# Designing a minibinder against EspG

The target is the ESX secretion-associated protein EspG from Lentzea sp. NBRC 105346, possibly a single domain of it. The binder has 69 residues. Every structure and binding effect described here is predicted by computation, not measured.

Target sequence: MTYSPRYVLTPEEFGTLWPELGLGGVPYPLDVPRAGKADVDHLRRDVEPLLRVLGQAEVAVDLVADADGPVRALAAAKGGFAVLAVVSARGVELSVIRPAGLTAALLEVLPEREAGPGHALSVPVEALEKAAALVDAEDDEDDHPWGGGTVHDERSAFLKAGLSPADAALMSELATSRVAGGQFGVSCTDRGKRRRAPMVVTWFDTPRGRYLMVKDGTWLSVAPADHRRLLARIESLLSRSAAA

Starting binder: MDIAEELFEKFIDSLPPEEREEVLKRIRESEDEGRPPIDPDLLLRLSRKFKPSFFVFFIGFDKFFFKRR

Predicted complex (target, then binder):
Amino acid sequence: MTYSPRYVLTPEEFGTLWPELGLGGVPYPLDVPRAGKADVDHLRRDVEPLLRVLGQAEVAVDLVADADGPVRALAAAKGGFAVLAVVSARGVELSVIRPAGLTAALLEVLPEREAGPGHALSVPVEALEKAAALVDAEDDEDDHPWGGGTVHDERSAFLKAGLSPADAALMSELATSRVAGGQFGVSCTDRGKRRRAPMVVTWFDTPRGRYLMVKDGTWLSVAPADHRRLLARIESLLSRSAAA
Amino acid sequence: MDIAEELFEKFIDSLPPEEREEVLKRIRESEDEGRPPIDPDLLLRLSRKFKPSFFVFFIGFDKFFFKRR
């Protein structure tokens, strides 16, 4: 029951309460429409501490996604307290959660999907750039790269760039079948300022299941991923970011 | 211009005018405020609506996902 919202704030209630905190802008990725004022006297005492956790978080995990509509959520912890905020049509849903459960709470915002077929792979970013350059160089009259390339054109480019046939086939299939996706980011406070890690965990769905992707400056890693694998990868990123 | 910038600019230029203006406005606003050049939410919406190729999404959008330092 940790996910059931304790409070649902209308855009007017949120827009009235947030400025009273004196914390500046609303934390990414919360994007609440500007609205008029509301009477918040009945909420202020109980809700203001929760909003302070969001705005002054020592550790946070964020989610931005498009999965049957937009998803924006933030799980944040400060001083032994933790809050999940979810943007919805009603405004902002606030839940009290365990500080050790930030990532798990955030994953419960998403519909569960099975891991897709295939195997984990890693591809040098240089190989992807070479493949992209090959496709771009062969496109001379009809400049519709979006939604336009044939599967065999992309697969041929991967092969020419040095990917194995199995990896090229999988990458080509994933390229053509995306139906939903999102990004998890992690943040830690450094000397009173929240800093979001530059690396993110990307996930996406195909009709056959869910995958994760992580890209650094050298490698792109792709793997089939259920909730457990997503959880583990996000926690790994969070752990590395907290140590910095 | 590197391949990532070329792919991104071709994609943006191919958008309907209203969408293109929105993207350019958001890039300008983010730069003025010192944030990443483009919001991941906007990129995900564009990806769903206009279905850019894998190369556009993962090569062309890459520098807009990560901070430029």

The target's site combines helices and strands. It offers nonpolar side chains such as Leu128, Met171, Phe204 and Met213, along with charged ones such as Asp66, Arg72, Asp136, Glu154 and Arg178.

Mutations are always in the binder, and the residues they contact are the target's. Each variant is made from, and compared with, the working design, meaning the best so far.

## 1. P52H

Binder Pro52, early in helix 4, makes a backbone hydrogen bond to target Arg178. The variant ranks worse. It has no reliable pose, so the contacts offer no explanation.

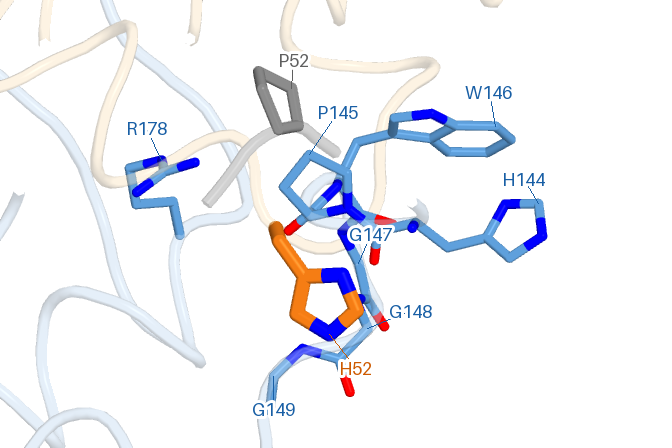
P52H laid onto the earlier pose near target Trp146 and Arg178, with the old side chain gray, the new one orange and target residues blue. These views use one predicted model apiece and draw its polar contacts as dashes; some don't hold up in repeat predictions, and the text doesn't count them.

## 2. K51M+I59L+F66E

Binder Lys51 hydrogen-bonds to the Arg178 backbone, Ile59 rests on Leu128 and Glu129, and Phe66 meets Met199 and Lys215. The variant scores far below the working design, and its placement is uncertain. Losing a hydrogen bond and an aromatic contact could both contribute.

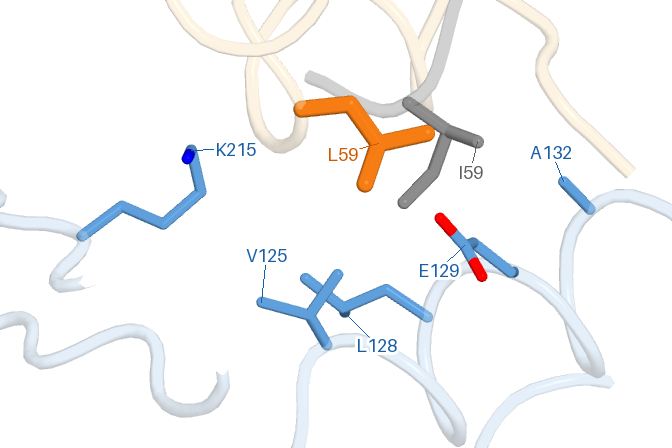
I59L near target Val125, Leu128 and Glu129.

## 3. F11L+D39E+D41Q+F55T

Binder Phe11 has no steady contact, Asp39 and Asp41 pair with Arg72, and Phe55 lies against a patch including Val135 and Phe158. The combination is computed to be strongly unfavorable. No clear pose emerges, though threonine plausibly covers too little of that patch.

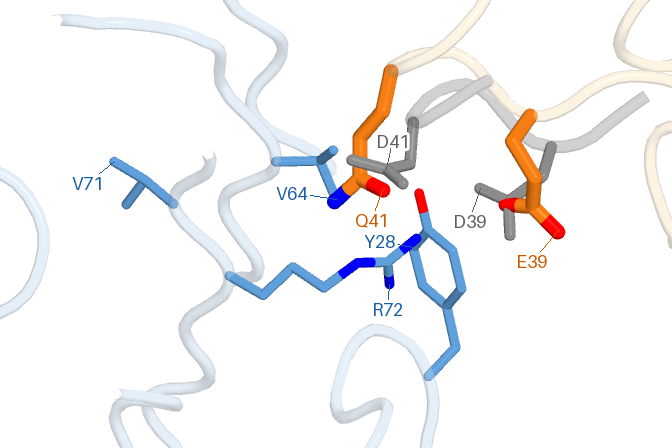
D41Q and D39E laid onto the earlier pose near target Val64 and Arg72.

## 4. G60Y

Binder Gly60, in helix 4, makes no lasting contact with the target. Tyrosine here ranks far worse. The complex cannot be modelled with confidence, and the cause is unclear.

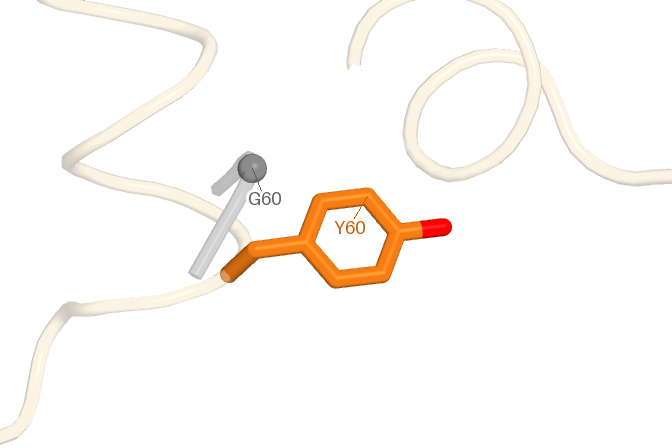
G60Y, with no target residue close enough to draw.

## 5. E6I+P40E+S47P+I59V

Binder Glu6 sits near the like-charged Asp136, Pro40 touches Gln183, Ser47 grazes Arg178, and Ile59 contacts Leu128 and Glu129. This set scores far below the working design, with no dependable pose. Proline inside helix 3 may disrupt its backbone hydrogen bonding.

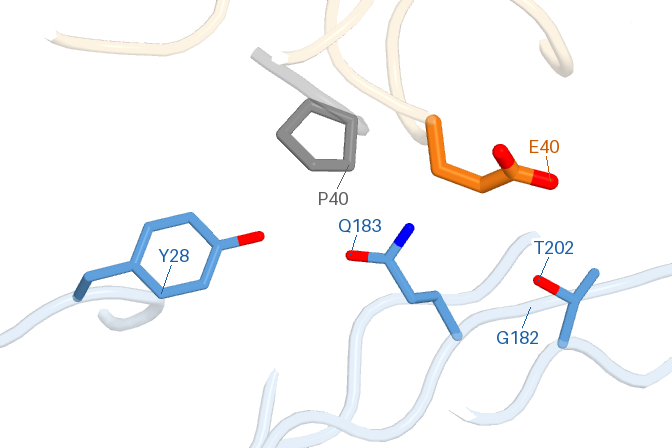
P40E laid onto the earlier pose near target Tyr28 and Gln183.

## 6. F58M

Binder Phe58, in helix 4, leans on target Met213. The mutation is computed to be strongly unfavorable. Without a trustworthy pose, the reason stays open.

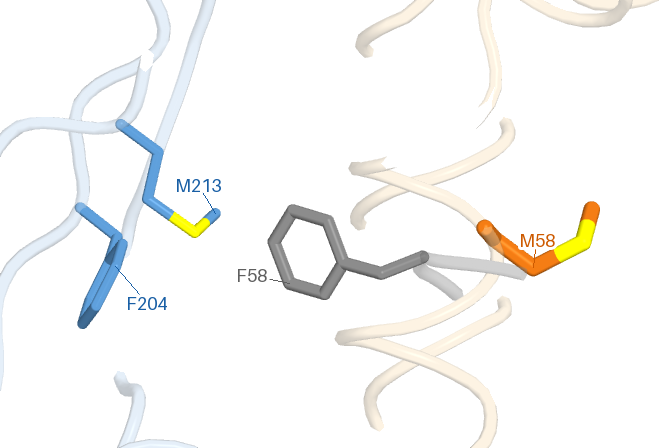
F58M near target Phe204 and Met213.

## 7. E6K+F55R+F58M+I59S

Binder Glu6 lies near Asp136, while Phe55, Phe58 and Ile59 form a nonpolar face toward Phe158, Met213 and Leu128. The variant ranks worse and finds no settled pose. Arginine and serine probably suit this oily surface poorly.

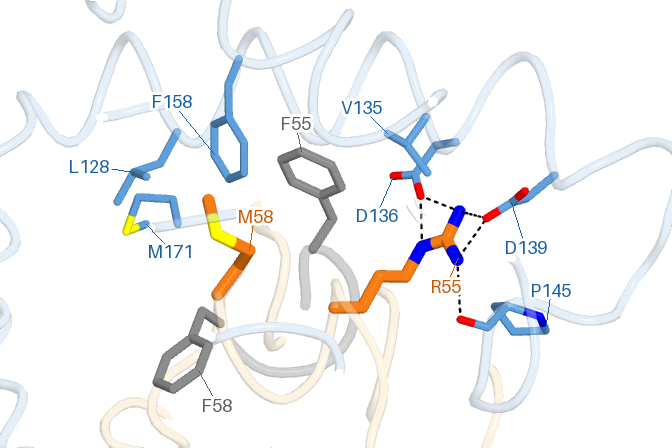
F55R and F58M near target Leu128, Val135 and Phe158.

## 8. D41V+R48F+F58M+G60Y

In helix 3, binder Asp41 and Arg48 form salt bridges with Arg72 and Asp66. Phe58 touches Met213, and Gly60 has no steady partner. The variant scores above the starting binder and becomes the working design.

Val41 now lies against Val64, Pro70 and Arg72, and Phe48 covers Asp66 and the stretch from Arg178 to Gly181. Met58 reaches Leu128, Met171, Met213 and Leu220, while Tyr60 stays unengaged. Broader packing may outweigh the lost salt bridges. F58M and G60Y each lost alone, so context evidently matters, but no single mutation can take the credit.

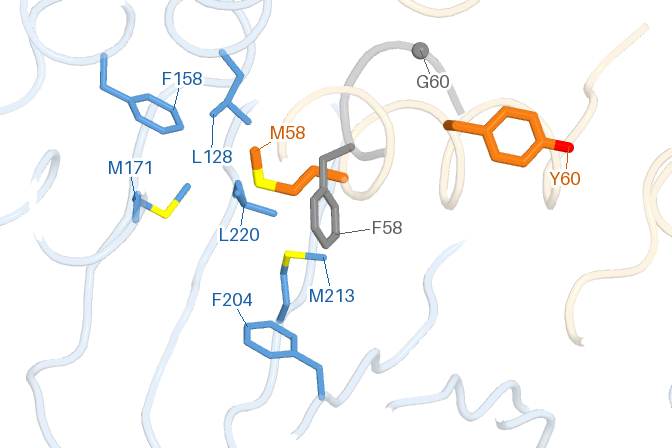
F58M and G60Y, with target Leu128, Met171, Met213 and Leu220.

## 9. R35K+R45K+P52H

Binder Arg35, in a loop, hydrogen-bonds to the backbones of Val26 and Leu30 and touches Tyr28. Arg45 only brushes Asp66, as Pro52 does Arg178. Together the mutations are computed to be favorable, and all are carried forward.

Lys35 keeps only faint contacts, and Lys45 settles against Asp66. His52 fits among Val135, Glu154 and Phe158, hydrogen-bonding to Glu154 and the Ala131 backbone. A polar ring seems suited to this mixed patch. P52H lost in the starting binder, so any benefit presumably depends on the other mutations now present.

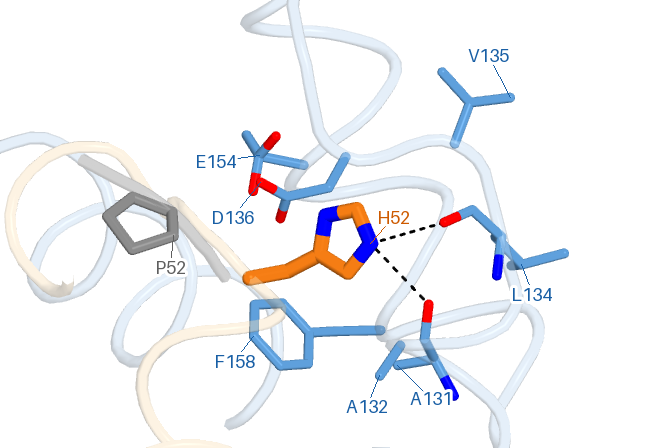
P52H near target Ala131, Val135 and Glu154, with the old binder laid onto the new pose.

## 10. K51P

Binder Lys51, at the start of helix 4, touches Glu154 and Thr176. Proline ranks far better and joins the working design.

Pro51 sits against Ala175 and Thr176. Elsewhere, binder Lys10 gains a salt bridge with Asp139, and Phe48 a backbone hydrogen bond to Arg178. A helix's first turn needs no backbone NH donor, so proline may stiffen this junction at little cost.

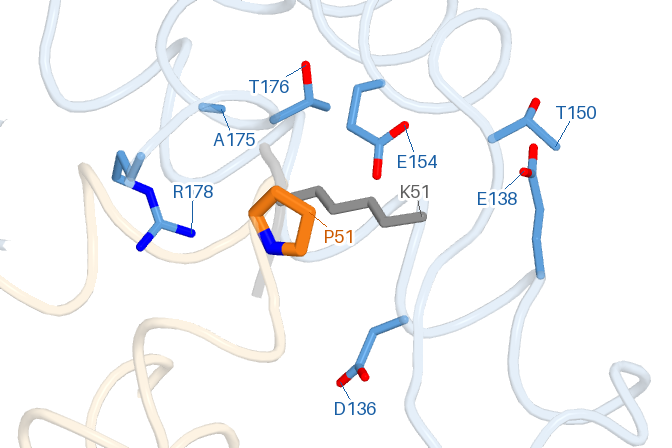
K51P near target Glu154, Ala175 and Thr176.

## 11. G34L+I38V+V56L

Binder loop residues Gly34 and Ile38 have no steady contacts, while Val56 meets Leu128 and Glu129. The result scores far below the working design. Leu56 keeps the same partners and the loop residues gain none, but binder Lys10 loses Asp139. Contacts explain little here, and the loop may need glycine's flexibility.

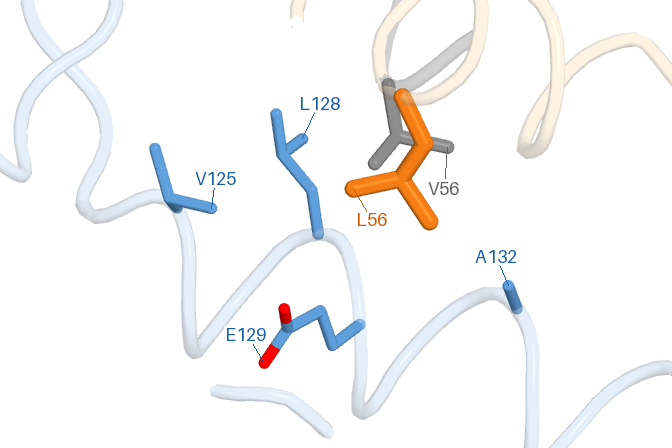
V56L near target Leu128 and Glu129.

## 12. I3M

Binder Ile3, in helix 1, rests on target Glu129. Methionine is computed to be unfavorable. It keeps that contact, but the salt bridge from binder Lys10 to Asp139 disappears. The branched isoleucine may hold helix 1 in place better.

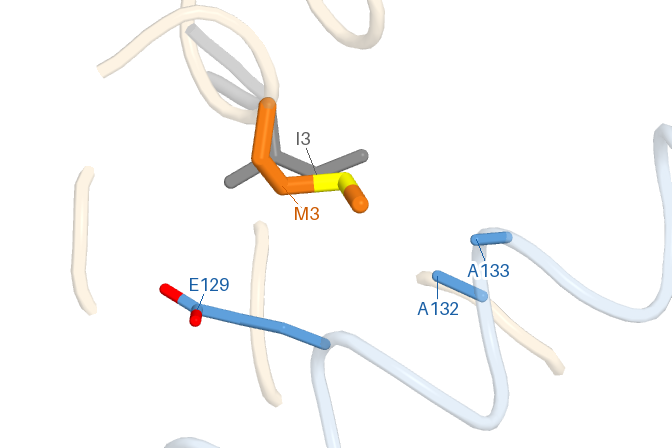
I3M near target Glu129, Ala132 and Ala133.

## 13. K49V+H52D+V56Y+F66W

Binder Lys49 has no steady partner. His52 contacts Val135 and Glu154, Val56 contacts Leu128 and Glu129, and Phe66 contacts Tyr28 and Arg196. The variant ranks far worse.

The pose shifts, and Tyr56 loses its contacts, while Trp66 keeps its partners. Asp52 lies near Asp139 and Glu154, so charge repulsion is a likely contributor.

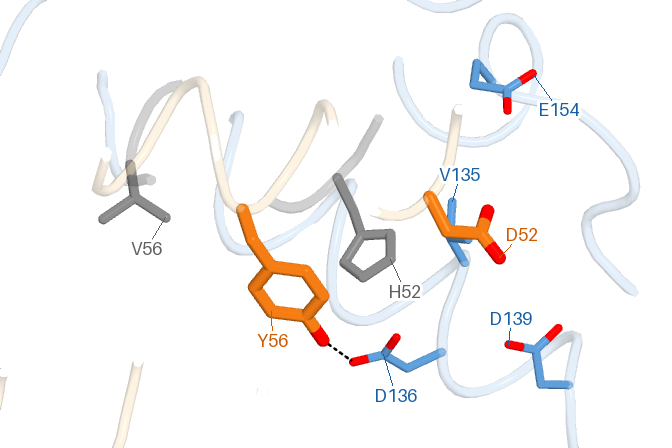
H52D and V56Y near target Val135, Asp139 and Glu154, with the old binder laid onto the new pose.

## 14. F50L+F55S+V56R

Binder Phe50 grazes Arg178, and Val56 touches Leu128 and Glu129. Phe55 now occupies a pocket lined by Leu128, Met171, Leu174, Ala175, Phe204, Met213 and Leu220. These mutations are computed to be strongly unfavorable and yield no credible pose. Serine would probably leave the pocket largely empty.

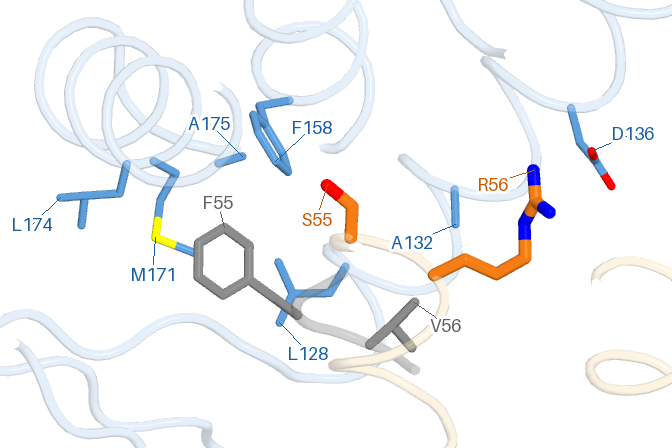
F55S and V56R laid onto the earlier pose near target Leu128, Met171 and Leu174.

## 15. S14D+F55Y+M58Q+D62T

Binder Ser14 lacks a steady contact, Phe55 fills its pocket, Met58 touches Gln183 and Thr202, and Asp62 pairs with Arg196. The variant scores far below the working design.

Tyr55 hydrogen-bonds to the Met171 backbone but loses Leu174 and Phe204. Gln58 hydrogen-bonds to Thr202, and Thr62 trades the salt bridge for contact with Lys215. The new hydrogen bonds may not repay the cost of burying polar groups and losing a charge pair.

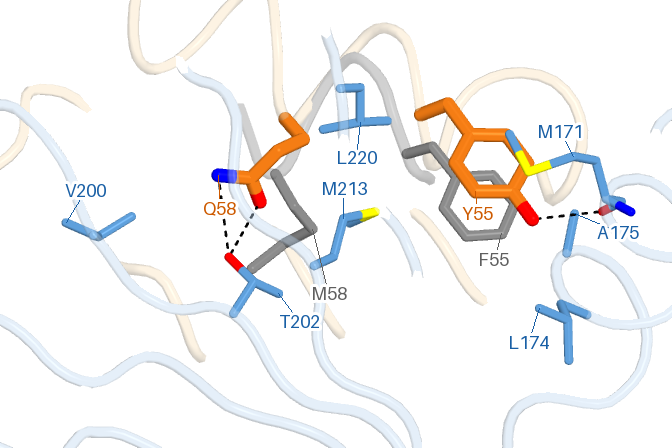
F55Y and M58Q near target Met171, Thr202 and Met213.

## 16. P51S+F54W+V56A+F65H

Along helix 4, binder Pro51 touches Ala175 and Thr176, Phe54 touches Arg178 and Phe204, Val56 touches Leu128 and Glu129, and Phe65 touches Tyr28. This combination ranks worse.

Ser51 hydrogen-bonds to Glu154, Trp54 adds Met213, Ala56 loses Glu129, and His65 keeps Tyr28. The additions may not make up for proline's rigidity and valine's bulk.

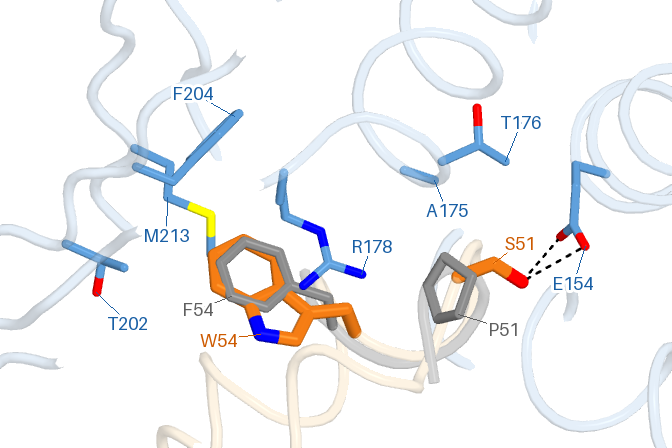
F54W and P51S near target Glu154, Arg178 and Phe204.

## 17. F50N+F54D+Y60F

Binder Phe50 lightly touches Arg178, Phe54 lies against Arg178 and Phe204, and Tyr60 now hydrogen-bonds to Glu129. The variant is computed to be strongly unfavorable, with no well-defined pose. Placing a charge beside target Phe204 and removing the tyrosine hydroxyl are both plausible costs.

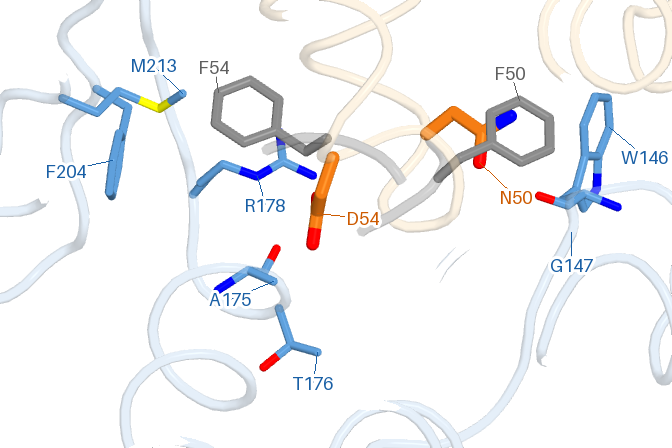
F54D and F50N laid onto the earlier pose near target Arg178 and Phe204.

## 18. K10Y+P51L+R69L

Binder Lys10 pairs with Asp136 and Asp139, Pro51 rests on Ala175 and Thr176, and Arg69 touches Arg195 and hydrogen-bonds to the Arg196 backbone. The variant ranks far worse.

Tyr10 touches only Pro145, Leu51 exchanges Ala175 for Glu154, and Leu69 loses contact. The missing polar links and a looser helix start may all contribute.

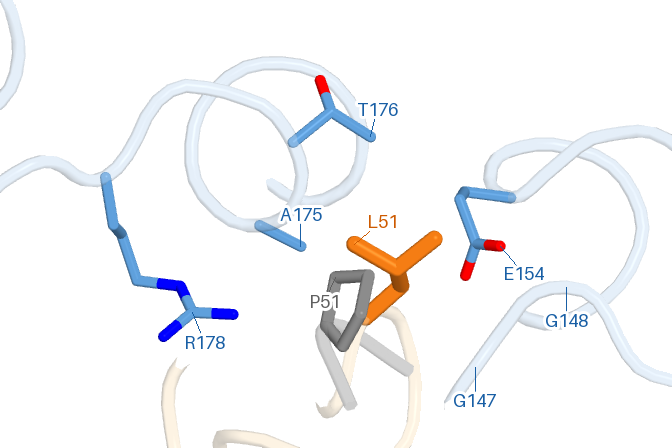
P51L near target Glu154, Ala175 and Thr176.

## What the predictions favor

The best design overall is variant 10, carrying R35K+D41V+R45K+R48F+K51P+P52H+F58M+G60Y. It ranks far better than the starting binder, and its interface is predicted with confidence.

Final binder: MDIAEELFEKFIDSLPPEEREEVLKRIRESEDEGKPPIDPVLLLKLSFKFPHSFFVFMIYFDKFFFKRR

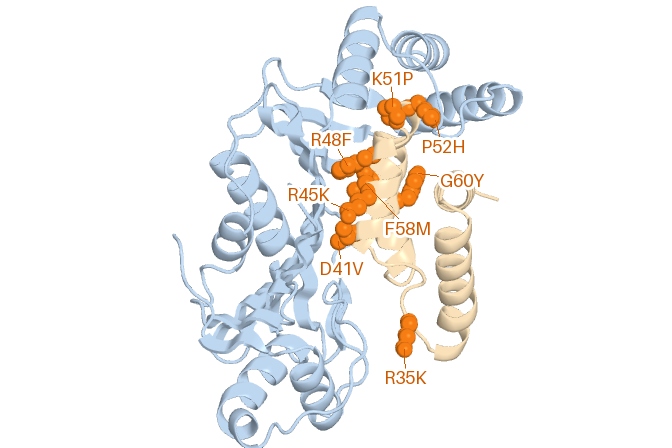
The final complex, with the target pale blue, the binder pale orange and side chains that differ from the start as orange spheres.

The predictions favor a largely nonpolar face on binder helix 4. Phe55 fills the pocket around target Met171 and Leu220, flanked by the binder's Phe54, Val56, Met58 and Ile59. Proline at binder position 51 is the best-supported choice, since that mutation alone gives a large predicted gain. Beside it, His52 suits the patch at target Val135 and Glu154. On helix 3, the nonpolar Val41 and Phe48 cover the target's strands.

Around this core, the predictions favor complementary polar groups: binder Lys10 toward target Asp136 and Asp139, Asp39 toward Arg72, Tyr60 toward Glu129, and Asp62 toward Arg196. Isoleucine is preferred over methionine at binder position 3.

The choices to avoid are small or polar residues at binder position 55, acids at 52 or 54, and replacements for Pro51. These warnings come from combined mutations, so each remains an inference.